The starting design is a 64-residue minibinder that lays its first helix along a helix of the target, the HTH-type transcriptional regulator LysG, with a loop and a strand extending the interface.

Target sequence: MDGLVNSPAKDSYVSLALVTLPLDQVRTLLAVVDEGTFDAAAAALHVTPSAVSQRVKALEQGTGRVLLLRTKPVRLTESGEVVVRLARQLAQLERDARRELGLAHAGEPATLPIAVNADSLATWFLPALTRVPPELRICFELHREDEEHTTTLLREGLVMAAVTSSPDPVQGCSVTALGSMRYLPSASPDFAATWLDRPLRDALGEVPVVVFDRRDGLQDRFARDLTGRDAGPLRHYVPSSEGYVDAVAAGMGWGLVPSAQAEPRLRNGTLVLLDSGRVIDVPLYWQQWKLHSPALAAAADAVREAARESLTAPSG

Starting binder sequence: MKSEEERDREIRLFAEVLAKKLLSFFKENGIDSLEVPFVFELENGERLYFYYKNGEILVRAKKR

A model of the two together, with the target as the first chain:
């Protein structure tokens, strides 16, 4: 199996695609989503809020579906996500056609929005993008996001591709395994001398730990694997990949450090391993629109090539 | 200033390229047909109508 997952939602695309998407109504829907309110969309489009409401209502009537929840801010329904994503995908095909024929404005770049997690951005991902030939004039718009928000950006079509940690395909996307990010249990030597002067099994439930944010479960996973219990209640939350590593090296607590960031510090002695045999591997996946775009293809090739060199190979 | 003939040739080429890209996209995403055409409006107000049935795209241009 080549790592791609067939979408069970094939019939839903056919049903939605059988409906006319009038240009003004679709642009109005996008403006409401982008601006967050009907009033802000009206201002952006230079029309009245009543006109915005009427255009959105007409689009909903034409599709036979509710597309927006009129909350503060406005939210898309599941059907609304499909319509908005389809609209953005079709707009991309139009831009690609213009570029292929040399009809793009002089100097206009091909913009490629990608969602990527903090640790990939800090380590292997930016070097990957440098492999894209500069003559393609591709400009990357990177969205640093957690897993849940990344999935939302893909569903709403705000990014064309993403690095995810789940193999489950977002609707309308293909999925390719990239390999695993390896994390090493680390601390500073001073922290280890001060706080870990007894067996690790006995200490981890009591000593300070550094975590990325409240959603970061790696340290608790490591502690449970070793001791059967979560890490201790003394927690520093450092929501920056490089800042996180610096906090561990400064002796604020122990933590799981990406191997690429840990290895130089292990060599120079500013970090020590807490356990030589236990690591955590987090699998990573490339998800992208099922759409042929030269910019997306070039980025995908570059990312897969770099992942092959930088990440731990996917296990069979 | 481009001649009308040069502009019409550019529109025809654009429509052909876009139709090919749309066909590939529809097939890859399992879309078998459209009940109504996909409509694209050019900067000059002219509209391109892309009809998709039975694995084929037909394009018509309409002025005014």
């Amino acid at each position: 199996m080549d790592g791609l997952v067939n979408s069970p939602a094939k019939d839903s695309y056919v049903s939605l695609a059988l409906v006319t998407l009038p240009l003004d109504q679709v642009r109005t829907l996008l403006a409401v989503v982008d601006e967050g309110t009907f009033d802000a969309a009206a201002a952006a489009l230079h029309v009245t809020p009543s006109a915005v409401s009427q255009r959105v209502k007409a689009l909903e009537q034409g599709t036979g579906r509710v597309l927006l929840l009129r909350t503060k801010p406005v939210r898309l329904t599941e059907s609304g996500e499909v319509v908005v994503r389809l609209a953005r995908q079709l707009a991309q095909l139009e831009r690609d056609a213009r570029r292929e024929l040399g009809l793009a404005h002089a100097g206009e770049p091909a913009t490629l929005p990608i969602a990527v997690n903090a640790d990939s951005l800090a380590t292997w991902f930016l070097p990957a993008l440098t492999r894209v030939p500069p003559e393609l004039r591709i400009c990357f718009e990177l969205h640093r996001e957690d897993e849940e928000h990344t999935t939302t950006l893909l569903r709403e079509g705000l990014v064309m591709a993403a690095v995810t940690s789940s193999p489950d395909p977002v609707q309308g996307c293909s999925v390719t395994a990239l390999g695993s990010m390896r994390y090493l249990p680390s601390a500073s030597p001073d922290f280890a001398a001060t706080w870990l002067d007894r067996p690790l099994r006995d200490a981890l439930g009591e000593v300070p730990v550094v975590v990325f944010d409240r959603r970061d479960g790696l340290q608790d996973r490591f502690a449970r694997d070793l001791t059967g219990r979560d890490a201790g209640p003394l927690r520093h939350y450092v929501p920056s990949s490089e800042g996180y590593v610096d906090a561990v090296a400064a002796g604020m607590g122990w933590g799981l450090v990406p191997s690429a960031q840990a290895e130089p510090r292990l060599r120079n002695g500013t970090l020590v391993l807490l356990d030589s045999g236990r690591v955590i591997d987090v699998p990573l996946y490339w998800q992208q629109w099922k759409l042929h775009s030269p910019a997306l293809a070039a980025a995908a090739d570059a990312v897969r090539e770099a992942a092959r060199e930088s990440l731990t190979a996917p296990s069979g | 200033m481009k001649s009308e003939e040069e502009r019409d040739r550019e529109i025809r080429l654009f429509a052909e390229v876009l139709a090919k890209k749309l066909l590939s996209f529809f097939k890859e995403n399992g879309i078998d047909s459209l009940e109504v055409p996909f409509v694209f409006e050019l900067e000059n107000g002219e509209r391109l109508y892309f009809y998709y049935k039975n694995g084929e795209i037909l394009v018509r241009a309409k002025k005014r």

Along the binder's helix, L13, F14, V17 and L18 cover a patch built around target residues L93, A97 and L101. Binder K21 forms a salt bridge with target E100, and binder F25 sits in a leucine-rich cluster. At the end of the helix, E28 and N29 hydrogen-bond to the target's H292 and the backbone of its K290, respectively. The loop that follows runs past target residues between Y13 and T20, and the strand brings F38 against target L90 and F40 against target E94. All structures and changes in binding described here are computed, not measured.

The first candidate carries L13W, enlarging a helix leucine that rests on target L101. The variant is predicted to bind worse than the starting design and is set aside. The tryptophan still reaches L101, but the binder shifts, which suggests that the bulky ring is awkward to accommodate there.

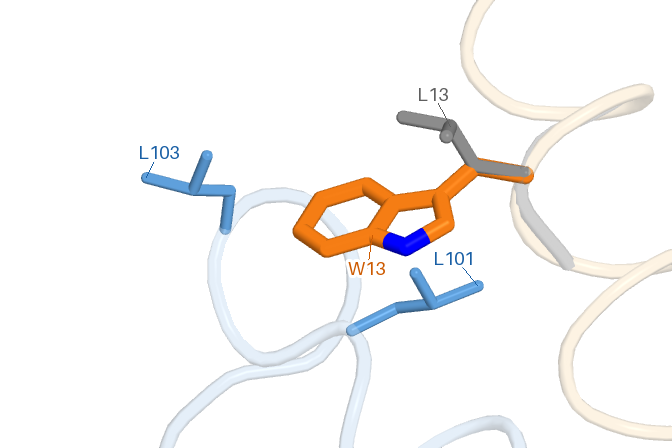
Binder replacement L13W near target L101 and L103, with the old binder laid onto the new pose, the old side chain in gray, the new one in orange and target residues in blue. Dashes in these pictures mark polar contacts in a single prediction; the text counts only contacts that most of the models share.

Next, E41D shortens an acidic strand residue that only grazes target L23. Modelled binding strength seems level with that of the starting design, which stays in place. The aspartate has no stable contact and the pose shifts, so the original light touch probably contributes little.

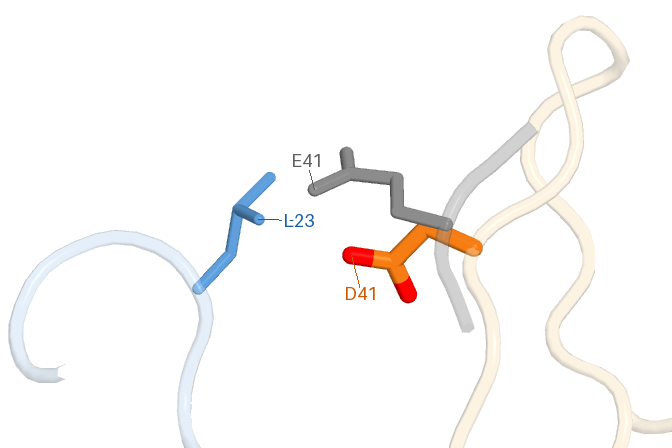
Binder replacement E41D beside target L23.

V17I and E43D arrive together. The helix valine lies against target A97 and L101, while the loop glutamate just brushes target R98. The pair is predicted to leave binding about unchanged, and neither is kept. The larger isoleucine also reaches target E100, the aspartate still brushes R98, and the binder moves somewhat. Both replacements preserve the original chemistry, which may be why they matter so little in combination.

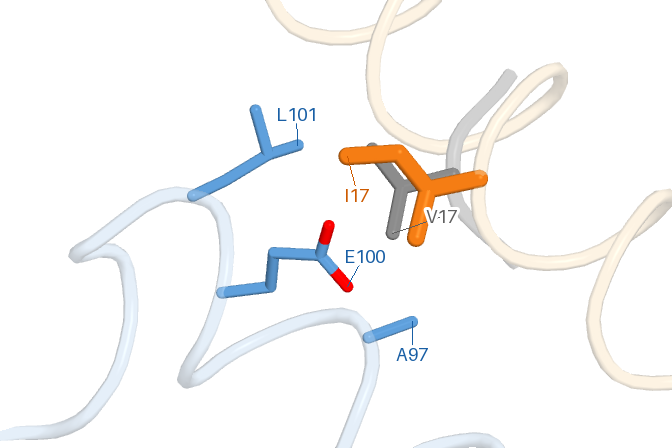
Binder replacement V17I with target A97, E100 and L101.

E35K reverses the charge of a loop residue that leans on target L18. This variant is expected to bind better than the start and becomes the best design so far. The lysine lies against target V19 instead. No salt bridge appears, so the contacts do not readily explain the gain, although a more favorable overall charge is one possibility.

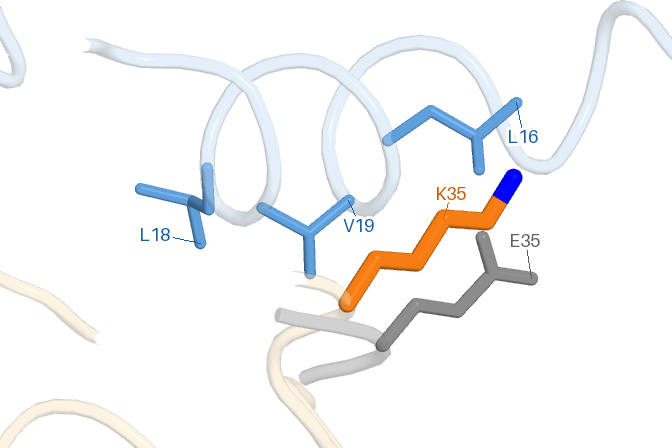
Binder replacement E35K with target L16, L18 and V19.

With E35K carried forward, V17K puts a positive charge in place of the valine touching target A97 and L101. Predicted binding seems on a par with the best design so far, and the valine stays. The lysine keeps both contacts and adds a salt bridge to target E100, while binder L18 loses its contact with A97. The gain and loss may offset each other, or the bridge may be worth little because E100 already pairs with binder K21.

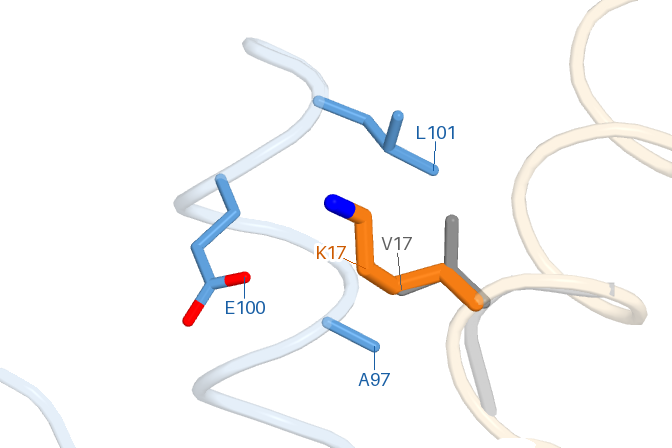
Binder replacement V17K with target A97, E100 and L101.

E10M replaces a helix glutamate that scarcely reaches target L103. The calculation predicts essentially no change in binding, so the replacement is not adopted. Methionine does settle against L103, as a flexible hydrophobic chain might, but a contact at this edge of the interface appears to add little.

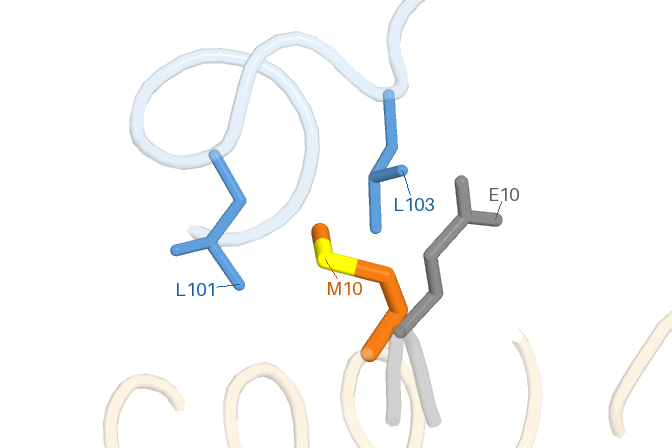
Binder replacement E10M near target L101 and L103.

K21L removes the helix lysine that lies across target D96 and A97 and pairs with E100. The variant is predicted to bind far worse than the best design so far and is dropped. It cannot be placed on the target with confidence, so there are no new contacts to read. A likely reason is that lysine offers both a hydrocarbon stem for packing and a charged tip for an acidic surface, whereas leucine offers only hydrocarbon.

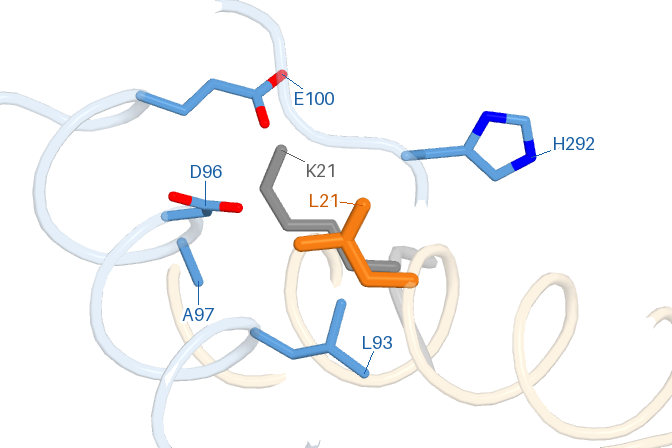
Binder replacement K21L with target L93, D96, A97, E100 and H292.

L13A returns to the leucine on target L101, this time trimming it to a methyl group. Computed binding strength looks much like that of the best design so far, which keeps its leucine. Alanine still touches L101 in a shifted pose. Read alongside L13W, this suggests that the position tolerates losing bulk more readily than gaining it.

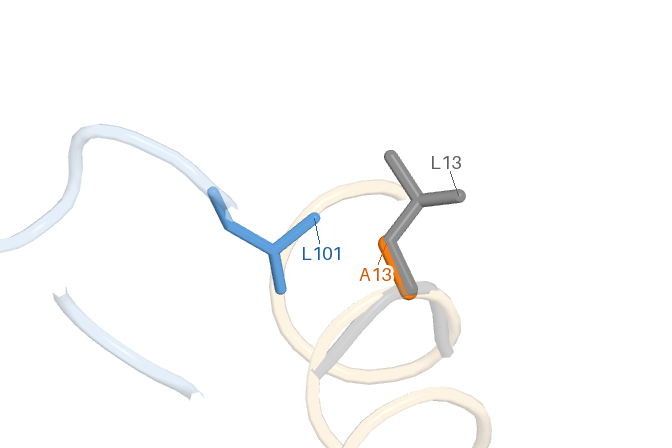
Binder replacement L13A beside target L101, with the old binder laid onto the new pose.

F25L exchanges the helix phenylalanine seated among target L86, Q89, L90, L93 and L291 for a smaller hydrophobic residue. It is predicted to weaken binding greatly, and the best design so far stands. Leucine retains Q89, L93 and L291 but loses L86 and L90, and the binder adopts a different pose. Hydrophobicity alone seems insufficient here: the reach and flat shape of the ring probably let it fill the site and anchor the helix.

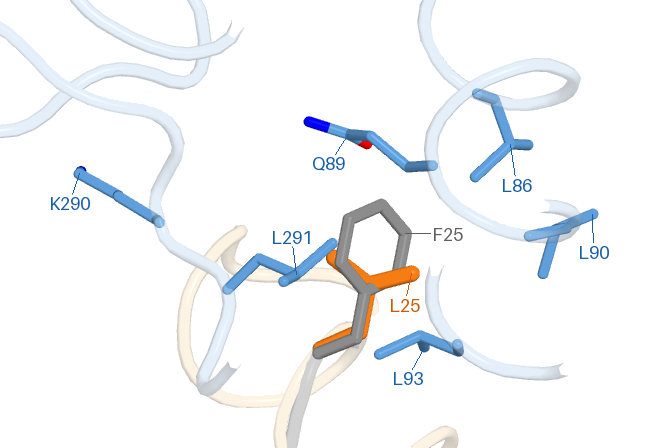
Binder replacement F25L among target L86, Q89, L90, L93 and L291, with the old binder laid onto the new pose.

The next candidate combines E28L and F38L. In the best design so far, the glutamate near the end of the helix rests on target K290, and the strand phenylalanine on target L90. The double variant is modelled as binding better, so both replacements join E35K in the new best design so far. Binder L28 contacts target K290, L291 and H292, L38 keeps L90, and in the shifted pose binder F14 also reaches target L103. Broader nonpolar packing against the target loop is a plausible explanation, but neither replacement is tested alone, so the credit cannot be divided.

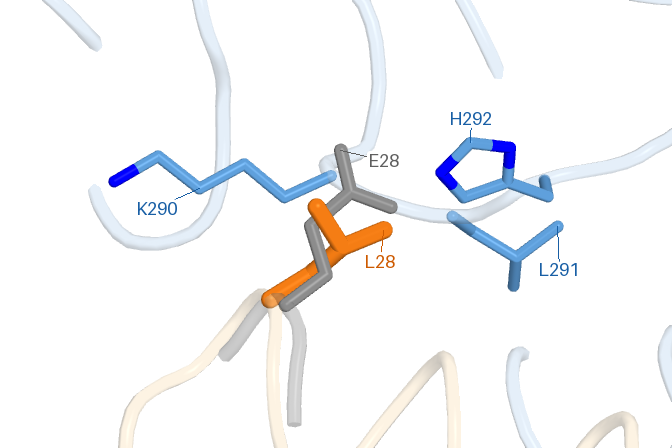
Binder replacement E28L with target K290, L291 and H292.

D32S and N54L alter loop residues that have no lasting contact with the target. Predicted binding strength seems level with the best design so far, and the pair is left behind. The serine gains a hydrogen bond to target Y13, while the leucine finds no steady partner. A hydrogen bond on a surface loop often just replaces one to water, which could explain the lack of benefit.

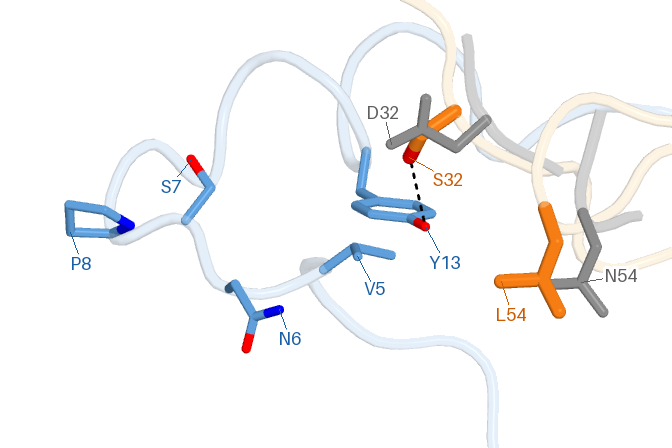
Binder replacements D32S and N54L, with target V5, N6, S7, P8 and Y13.

E10W and L18R both fall in the binder's helix, where the glutamate grazes target L103 and the leucine presses on target L93 and A97. Together they are predicted to weaken binding sharply, and neither is retained. No reliable pose emerges. Putting a charged arginine against a nonpolar patch is a likely cause, though the tryptophan could also contribute.

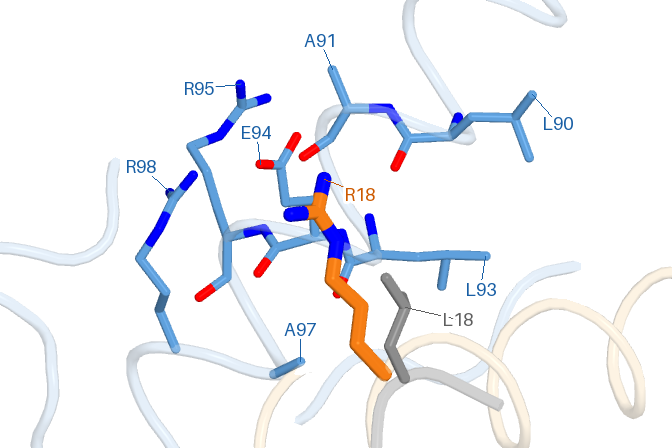
Binder replacement L18R near target L90, L93, E94, A97 and R98, with the variant laid onto the earlier design's pose.

I31V shortens a loop isoleucine that by now makes only glancing contact with target Y13. The variant is expected to bind about as well as the best design so far, which remains unchanged. The valine meets target L18, while binder F14 loses target L103, so one peripheral contact may simply be traded for another.

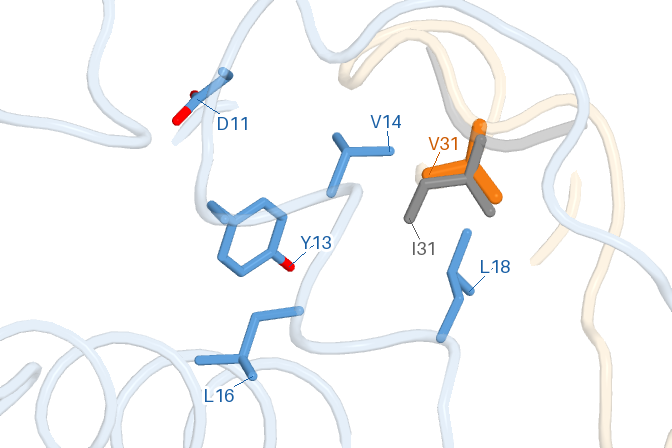
Binder replacement I31V with target D11, Y13, V14, L16 and L18.

L18E and D32Y change the helix leucine on target L93 and A97 and the loop aspartate that lacks a steady partner. Modelled binding strength seems far lower than for the best design so far, and the candidate is discarded. In a different pose, the glutamate keeps A97, loses L93 and comes close to the like-charged target E100. The tyrosine lies on target V19, and their backbones form a hydrogen bond. Lost packing and charge repulsion plausibly outweigh that addition. Both candidates with a charge at binder position 18 fare badly, although each carries another replacement that prevents firm attribution.

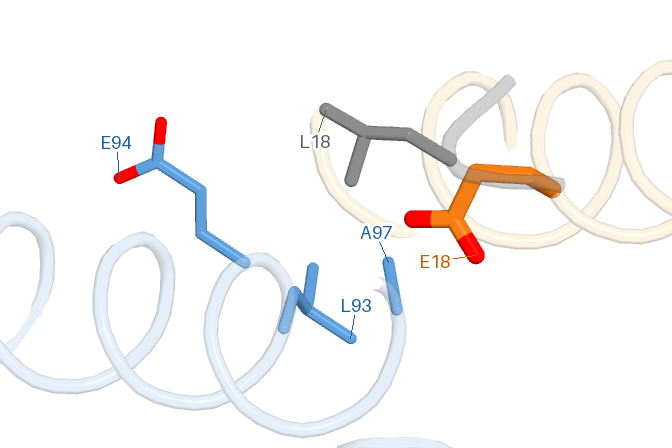
Binder replacement L18E with target L93, E94 and A97.

K20R swaps a helix lysine with no consistent target contact for arginine. It is predicted to leave binding much as it is in the best design so far, and is not taken up. The arginine forms a salt bridge with target E100 as the pose shifts. As with V17K, offering E100 another positive partner appears to bring no net gain.

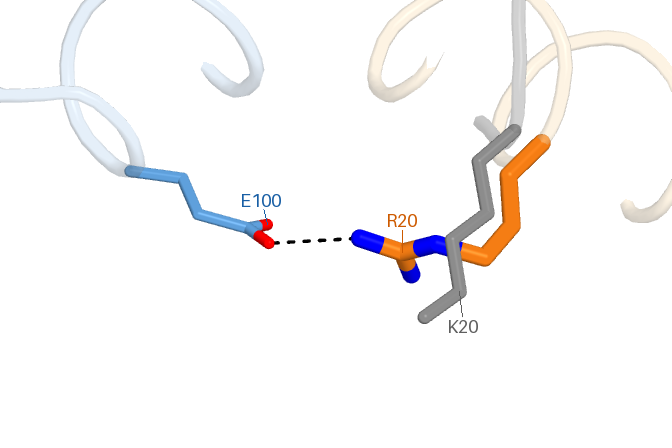
Binder replacement K20R beside target E100.

The best design overall carries E28L, E35K and F38L. It is predicted to bind far better than the starting design, and its interface is modelled with confidence.

Final binder sequence: MKSEEERDREIRLFAEVLAKKLLSFFKLNGIDSLKVPLVFELENGERLYFYYKNGEILVRAKKR

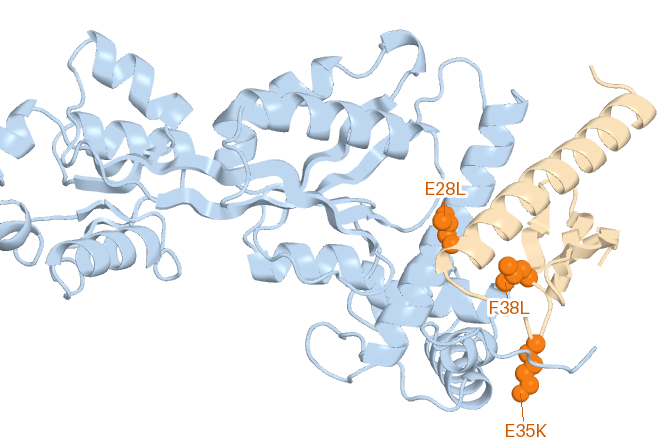
The whole final complex, with the target in pale blue, the binder in pale orange and the side chains of E28L, E35K and F38L as orange spheres.

For this target, the predictions favor a helix with a largely hydrophobic face, in which binder F14, V17 and L18 cover the surface around target L93, A97 and L101. The clearest preferences are for phenylalanine over leucine at position 25, reaching target L86 and L90, and for the positively charged lysine at position 21, paired with target E100. Leucine at 28 against the target's K290 to H292 loop is favored in combination with leucine at 38 on target L90. Lysine is preferred to glutamate at 35, although it is not among the final interface contacts. Binder F14, N29, V36 and F40 all touch the target but are never varied, so their preferences remain open.

The predictions argue against shrinking F25, replacing K21 with a nonpolar residue such as leucine, placing tryptophan at 13 and, less certainly, putting either charge at 18. Extra salt bridges to target E100 and added contacts at the rim bring no clear predicted benefit, so preserving the hydrophobic center and its existing charge pair takes priority.